# Side-chain edits in a minibinder against ribonuclease P protein

A protein surface that mixes lysines and arginines with exposed nonpolar side chains poses a chemical problem: a partner must balance charge pairing and close packing against the cost of stripping water from polar groups. The ribonuclease P protein component from Planctomycetota presented such a site to an 88-residue minibinder.

Target sequence: MKRFSFPKKKRLVSNEQFKAVLSRSRRSSNGLLILYMAENDCGYCRLGVSIGKSSGNAVVRNRLKRLLREAFRQNQHQIPAGFDYVLMISPRWSRKSNVEKNLKLPIFEQVEASLLALINSNIKD

Starting binder sequence: DDDDNSLFFILVHGLTIAEDAVEAYLETGSEEKVFEVAKDHLKIAGFDLSRETVEELAKGFVDFAKKNGEVSNKKIENNFDFVIKALQ

Here is the predicted structure of the unmutated complex.
């Protein structure tokens, strides 16, 4: 498997998978991201991403999804295997970006740091 | 692709809204705060619901919070049908 490969089987794809993750997950959040994290029985990571529609137009929202997926993909070596993950942009960030005109879209490094902090928060508990 | 008004989108955002609304009631005891939290998060997620529908959702979240006394993803998801119906 390529180091940064994220094959289709590692993506959450069915509604039953999503319901199962969300019902049994631990939630962590900060001013940028919300993370749901739950043990699975397949042994490898699976990821779903979702962005609220007022976070931007389709181009902006697709860029945010790509940032989330890329941050996850590049950090698989330190992200626990055997868990399902659901990532969202926090409503706090979306509100802030809409109100404070001067906020830029998050850069990759902000997303990366936020993701890893939330994962660590969930496993240290 | 996984954000195209799919059931996934409704489930994920509906759960987030429900958790935040239930937590708001447990922290404040205020039904008006629950309404404002629900309204704000629905707007951010992109749901354009009537005030009446948002009020019905908020009442459901208050009732849930009173019955269960905690924010629990499992319990919220198990009682999720009224949220899903409202968001579809």
């Amino acid at each position: 498997m390529k180091r940064f490969s994220f094959p289709k089987k590692k993506r959450l794809v069915s509604n039953e998978q999503f319901k199962a993750v969300l019902s049994r997950s631990r939630r962590s959040s900060n001013g940028l991201l919300i993370l749901y994290m739950a043990e699975n029985d397949c042994g490898y990571c699976r990821l779903g991403v979702s962005i609220g529609k007022s976070s931007g137009n389709a181009v902006v929202r697709n860029r945010l999804k790509r940032l989330l997926r890329e941050a996850f993909r590049q950090n698989q070596h330190q992200i626990p295997a055997g868990f399902d993950y659901v990532l969202m942009i926090s409503p706090r960030w979306s509100r802030k970006s809409n109100v404070e005109k001067n906020l830029k879209l998050p850069i990759f490094e902000q997303v990366e740091a936020s993701l890893l902090a939330l994962i660590n928060s969930n496993i240290k508990d | 692709d996984d954000d195209d008004n799919s059931l996934f989108f409704i489930l994920v955002h509906g759960l987030t809204i429900a958790e935040d609304a239930v937590e708001a009631y447990l922290e404040t005891g205020s039904e008006e705060k629950v309404f404002e939290v629900a309204k704000d998060h629905l707007k951010i997620a992109g749901f354009d619901l009537s005030r009446e529908t948002v009020e019905e959702l908020a009442k459901g979240f208050v009732d849930f919070a009173k019955k269960n006394g905690e924010v629990s993803n499992k319990k919220i998801e198990n009682n999720f049908d009224f949220v899903i119906k409202a968001l579809q």

All structures and binding outcomes described here were predicted by computation, and none was measured. Each design was made from, and compared with, the current lead, initially the starting binder. Edited positions always belong to the binder.

## p.Leu7Lys + p.Leu15Phe

In helix 1, Leu7 lay against target Asn15, and Leu15 against target Leu22 and Tyr36. The edits were predicted to be tolerated but were not kept. Lys7 found no steady partner, while Phe15 retained the leucine's contacts and added target Ser23, suggesting room for a larger nonpolar group.

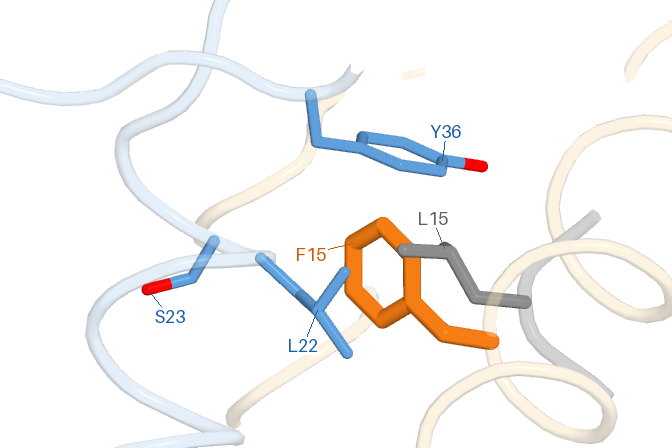
Close-up of p.Leu15Phe with target Leu22, Ser23 and Tyr36, showing the old side chain in gray, the new in orange and target residues in blue. The close-ups each come from a single predicted structure, whose polar contacts are dashed; the text follows the consensus of the predictions, so the two can differ.

## p.Asp1Tyr + p.Asn73Phe

Asp1, in the N-terminal loop, formed salt bridges with target Arg11 and Arg69; Asn73, in helix 4, touched target Ser23 and hydrogen-bonded to Ser25. Predicted affinity was essentially unchanged, and the current lead stood. Tyr1 had no lasting contact and Phe73 only grazed target Leu22 and Ser23, so the original polar interactions appeared dispensable.

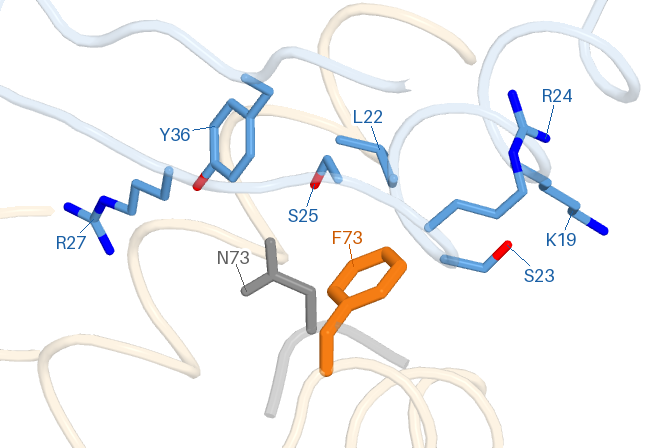
The p.Asn73Phe edit beside target Leu22, Ser23 and Ser25.

## p.Glu19Val + p.Asp40Ser + p.Asn73Leu

Glu19 in helix 1 paired with target Arg27 and hydrogen-bonded to Tyr36, Asp40 in helix 2 paired with target Arg95, and Asn73 engaged target Ser23 and Ser25. Predicted affinity rose sharply, and this design became the current lead. Val19 rested against target Arg27, Leu73 against target Ser23, Arg27 and Tyr36, and Ser40 scarcely reached target Arg95. Nonpolar packing probably outweighed the lost salt bridges, although no single edit could be credited.

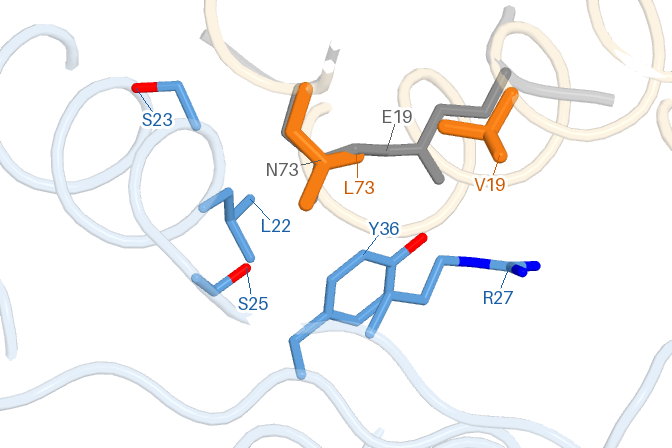
The p.Asn73Leu + p.Glu19Val edits with target Ser23, Arg27 and Tyr36.

## p.Phe8Arg + p.Ala45Arg

Phe8 in helix 1 sat among target Phe18, Gly48, Val49 and Val86, while Ala45 in helix 2 shared a backbone hydrogen bond with target Lys53. The pair was predicted to be severely damaging. No reliable binding arrangement emerged. Arginine plausibly suited neither the nonpolar pocket nor the close backbone approach beside a target lysine.

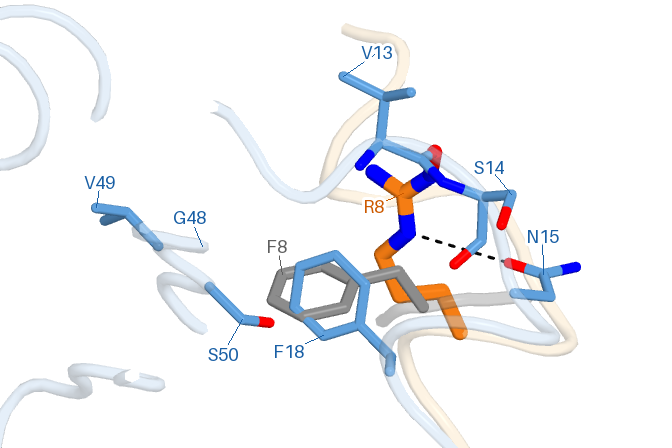
The p.Phe8Arg edit with target Phe18, Gly48 and Val49.

## p.Leu11Phe + p.Lys43Glu + p.Asp81Asn

Leu11 in helix 1 contacted target Phe18 and Lys19, the Lys43 backbone in helix 2 bonded to target Ser54, and Asp81 in helix 5 paired with target Lys19. Predicted binding stayed level, and the edits were set aside. Phe11 added target Asn15 and Glu43 gained a salt bridge to target Arg95, whereas Asn81 lost its charge pairing. These changes may have cancelled.

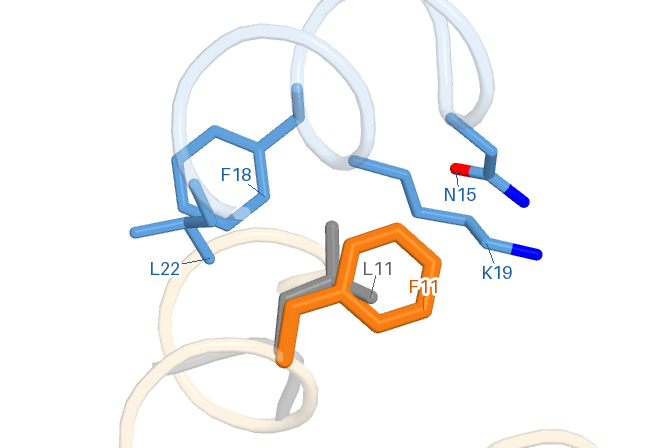
The p.Leu11Phe edit near target Asn15, Phe18 and Lys19.

## p.Phe35Tyr + p.Leu42Ala + p.Glu77Ile

Phe35 and Leu42 in helix 2 had no steady target partners; Glu77 in helix 4 lay against target Lys19 and Ser23. The design was a better predicted binder and became the current lead. Ile77 additionally reached target Leu22, while Tyr35 and Ala42 stayed off the interface. Covering that leucine was a likely benefit, though effects within the binder could not be excluded.

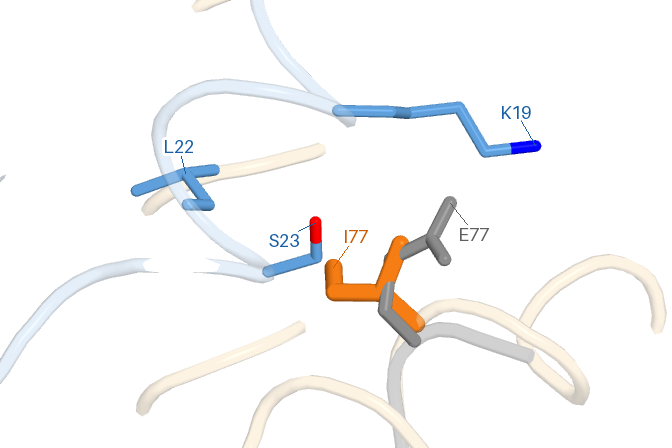
The p.Glu77Ile edit with target Lys19, Leu22 and Ser23.

## p.His13Met + p.Lys74Asn

His13 in helix 1 hydrogen-bonded to target Ser50 and touched Ile51 and Met88; Lys74 in helix 4 brushed target Ser23. Predicted affinity fell steeply. Met13 retained only target Met88, and Asn74 remained marginal. Methionine could not reproduce the imidazole hydrogen bond, which was the likeliest explanation.

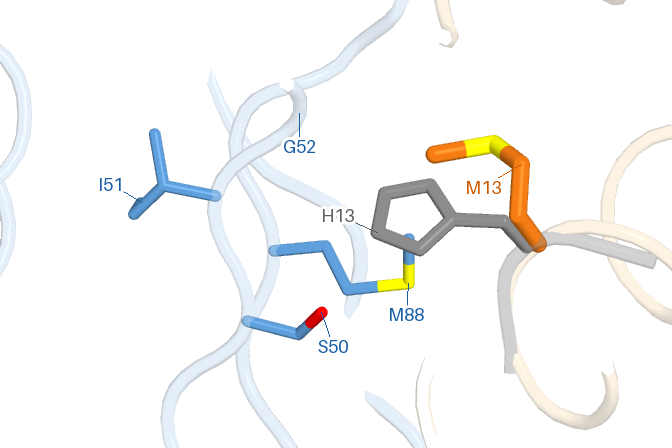
The p.His13Met edit beside target Ser50, Ile51 and Met88.

## p.Asn5His + p.Asp20Leu + p.Leu73Val

Loop residue Asn5 hydrogen-bonded to target Lys53, Asp20 in helix 1 paired with target Arg27, and Leu73 covered target Ser25, Arg27 and Tyr36. This design was a poorer predicted binder. His5 preserved the hydrogen bond, but Leu20 made only glancing contacts and Val73 reached only target Arg27. The lost salt bridge, the shorter reach of valine, or both may have been responsible.

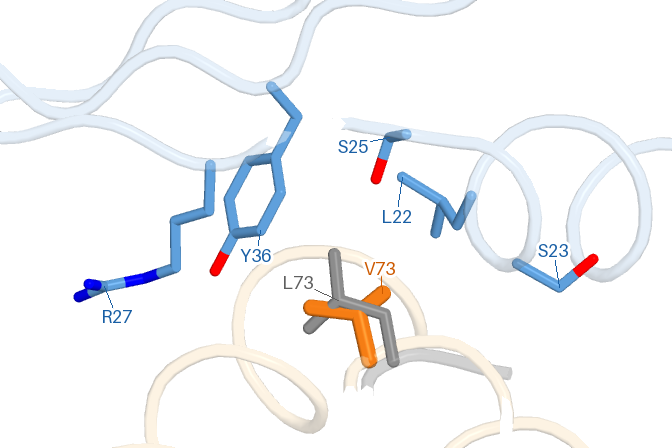
The p.Leu73Val edit with target Ser25, Arg27 and Tyr36.

## p.Phe8Met + p.His41Phe + p.Lys74Tyr

Phe8 contacted target Phe18, Gly48 and Val86, His41 in helix 2 rested on target Pro91, and Lys74 skimmed target Ser23. The combination was predicted to be tolerated and was not adopted. Met8 met target Phe4, Phe6 and Val86, Phe41 met target Pro91 and Arg92, and Tyr74 settled against target Ser23. Long, flexible methionine apparently offered an alternative way to fill the nonpolar pocket.

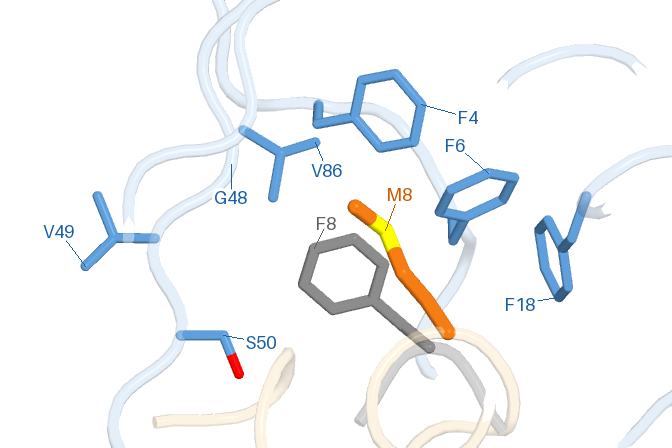
The p.Phe8Met edit among target Phe4, Phe6, Phe18 and Val86.

## p.Phe8Leu + p.Lys43Asn + p.Lys74Leu

Phe8 occupied the same pocket, Lys43 bonded through its backbone to target Ser54, and Lys74 lay at the edge of target Ser23. Predicted affinity fell. Leu8 touched only target Phe18, Asn43 and Leu74 behaved like their predecessors, and binder Asp4 lost its salt bridge to target Lys65. Leucine may have lacked the reach of phenylalanine or methionine.

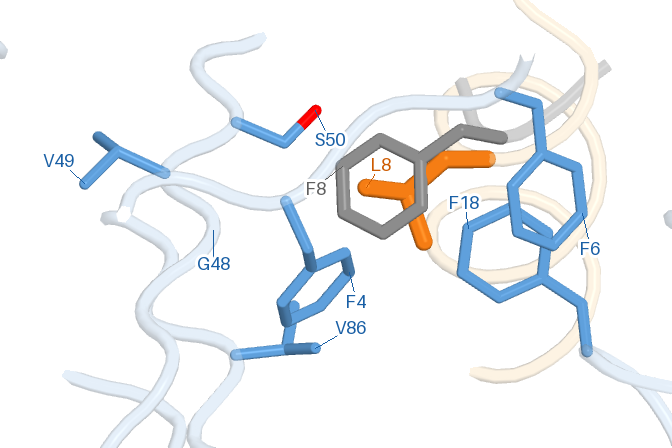
The p.Phe8Leu edit with target Phe18, Gly48 and Val86.

## p.Asp1Tyr + p.Asp3Ile

In the N-terminal loop, Asp1 lightly touched target Lys65, and Asp3 grazed target Ser5 and Phe6. The edits were predicted to be damaging. Tyr1 brushed target Leu47 and Gly48, while Ile3 lay on target Gly48 and Val49; binder Phe8 lost its contact with that glycine. A less acidic, more hydrophobic tail may have intruded on the pocket or weakened attraction to the basic target.

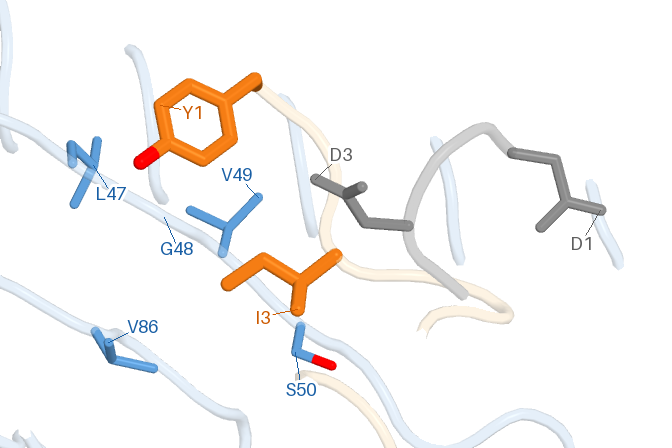
The p.Asp1Tyr + p.Asp3Ile edits near target Leu47, Gly48 and Val49, with the old binder superposed on the new pose.

## p.Phe9Tyr + p.Lys43Arg + p.Ile44Met

Phe9 in helix 1 lay along target Lys53. In helix 2, the Lys43 and Ile44 backbones bonded to target Ser54, and Ile44 also contacted target Pro91 and Arg95. Predicted affinity was about the same, leaving the current lead in place. Tyr9 added a hydrogen bond to the target Lys53 backbone as binder Ala45 lost its own. Arg43 and Met44 kept their backbone bonds, and Met44 contacted target Ser54, Ser94 and Arg95, suggesting an even exchange.

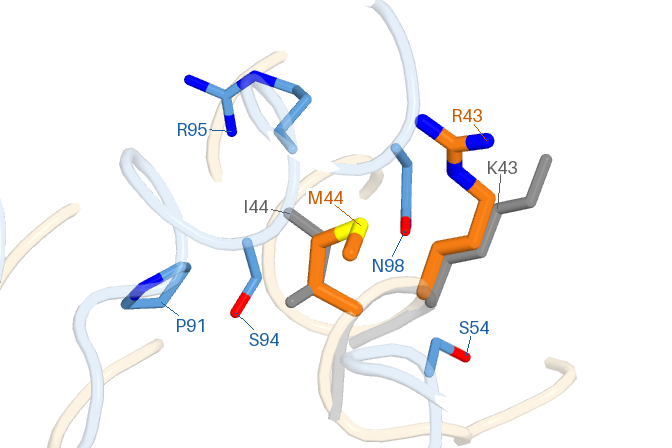
The p.Ile44Met + p.Lys43Arg edits with target Ser54, Pro91, Ser94 and Arg95.

## p.Asp4Tyr + p.Phe9Asp + p.Thr16Tyr

Loop residue Asp4 paired with target Lys65, Phe9 contacted target Lys53, and Thr16 in helix 1 hydrogen-bonded to target Tyr36 and touched Pro91. The result was a poorer predicted binder. Tyr4 made only faint contacts, Asp9 bonded to target Ser50, and Tyr16 met target Ile34 and Pro91. Binder His13 and Asp20 lost their bonds to target Ser50 and Arg27, respectively, perhaps through competition from Asp9 and crowding by Tyr16.

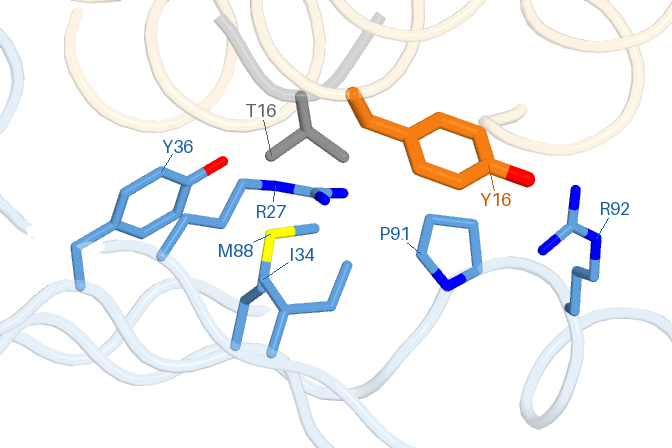
The p.Thr16Tyr edit among target Arg27, Ile34, Tyr36 and Pro91.

## p.Leu15Tyr + p.Ile44Asp

Leu15 rested on target Leu22 and Tyr36, and the Ile44 side chain on target Pro91 and Arg95. Predicted affinity fell markedly. Tyr15 nevertheless kept its packing and bonded to the target Leu22 backbone, while Asp44 formed a salt bridge with target Arg95. Binder positions 41 and 44 no longer covered target Pro91, and binder Leu73 left target Tyr36. The new polar bonds apparently did not repay this lost packing.

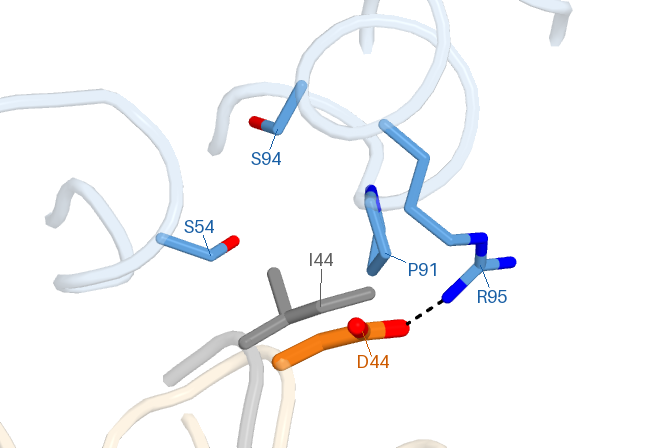
The p.Ile44Asp edit beside target Ser54, Pro91 and Arg95.

## p.Ala42Leu + p.Ile77Met

Ala42, here returned to leucine, had no steady target contact, whereas Ile77 covered target Lys19, Leu22 and Ser23. The pair was predicted to be advantageous and gave the new current lead. Met77 kept the same partners and Leu42 remained off the interface, while binder Thr16 gained target Met88 and binder Ile44 gained target Ser94. Subtle repacking was possible, but the contacts did not identify the cause.

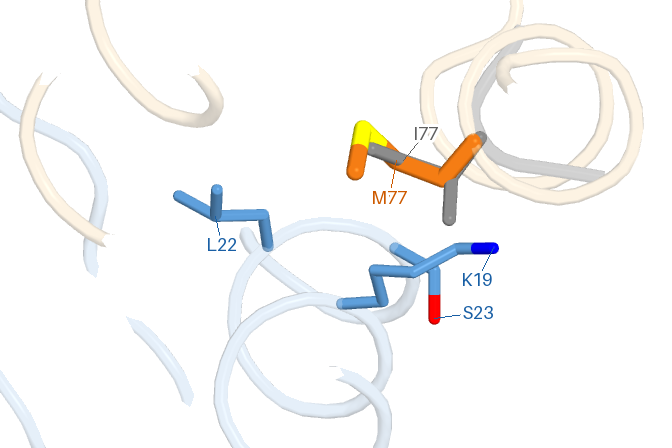
The p.Ile77Met edit with target Lys19, Leu22 and Ser23.

## p.Asp1Thr + p.Asn5Leu + p.Leu15Glu

Asp1 grazed target Lys65, Asn5 had no stable partner, and Leu15 contacted target Leu22 and Tyr36. The design was a far poorer predicted binder and could not be placed reliably on the target. Burying the Glu15 carboxylate against a nonpolar patch was a plausible cause, although the loop edits may have contributed.

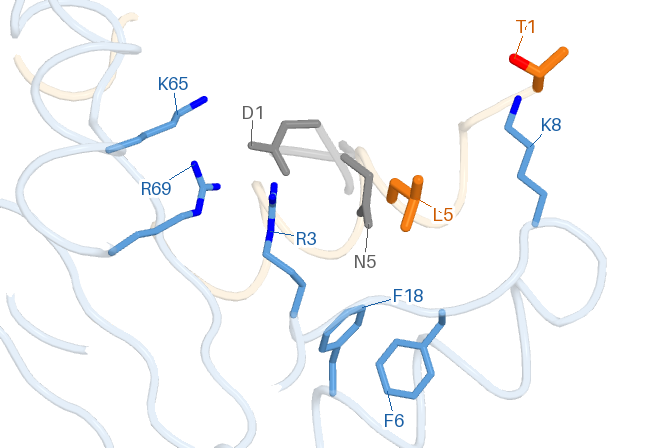
The p.Asn5Leu + p.Asp1Thr edits with target Phe6, Lys65 and Arg69, with the variant superposed on the earlier design's pose.

## p.Asp1Gln + p.Asp3Trp + p.Ala45Gln

Asp1 skimmed target Lys65, Asp3 lacked a steady contact, and Ala45 bonded backbone to backbone with target Lys53. The edits were predicted to be strongly damaging. Gln1 had no lasting partner, Trp3 lay on target Phe18, and Gln45 lost the backbone bond, as binder Lys43 did with target Ser54. Glutamine may have crowded the approach of helix 2, and the loss of acidic tail residues may also have mattered.

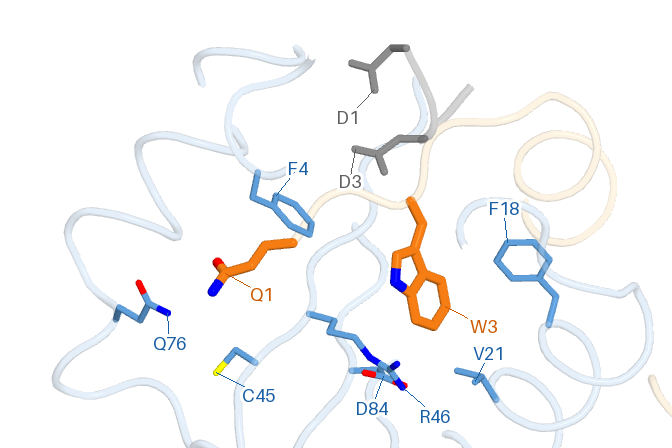
The p.Asp3Trp + p.Asp1Gln edits with target Phe4, Phe18 and Val21.

## The overall lead and the target's preferences

The best design carried p.Glu19Val + p.Phe35Tyr + p.Asp40Ser + p.Asn73Leu + p.Glu77Met. It was a far better predicted binder than the start, with a confidently modelled interface.

Final binder sequence: DDDDNSLFFILVHGLTIAVDAVEAYLETGSEEKVYEVAKSHLKIAGFDLSRETVEELAKGFVDFAKKNGEVSLKKIMNNFDFVIKALQ

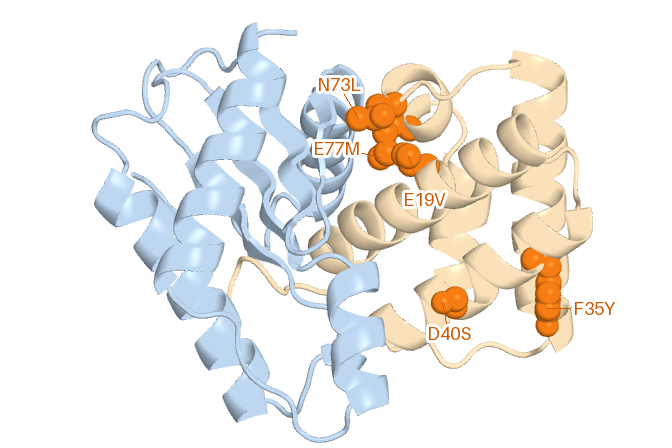
The final complex, with the target in pale blue, the binder in pale orange and side chains differing from the start as orange spheres.

Because edits always came in groups, preferences at single positions remained inferences. Binder helix 1 carried much of the interface. There the predictions favored phenylalanine or methionine at position 8, leucine or phenylalanine at 11 and 15, and retention of His13, Thr16 and Asp20 as polar partners for target Ser50, Tyr36 and Arg27. In helix 2, they favored isoleucine or methionine at 44 and a small alanine at 45, where the two backbones met. Toward target Lys19, Leu22, Ser23 and Arg27, they favored nonpolar side chains: binder Val19, Leu73 and Met77.

The predictions disfavored designs with a charge at binder position 8, 9, 15 or 44, added bulk at 16 or 45, shorter branched side chains at 8 or 73, or large hydrophobic residues replacing Asp3 or Asp4. Despite the target's positive charge, they favored close nonpolar packing around a few well-placed polar bonds over additional salt bridges.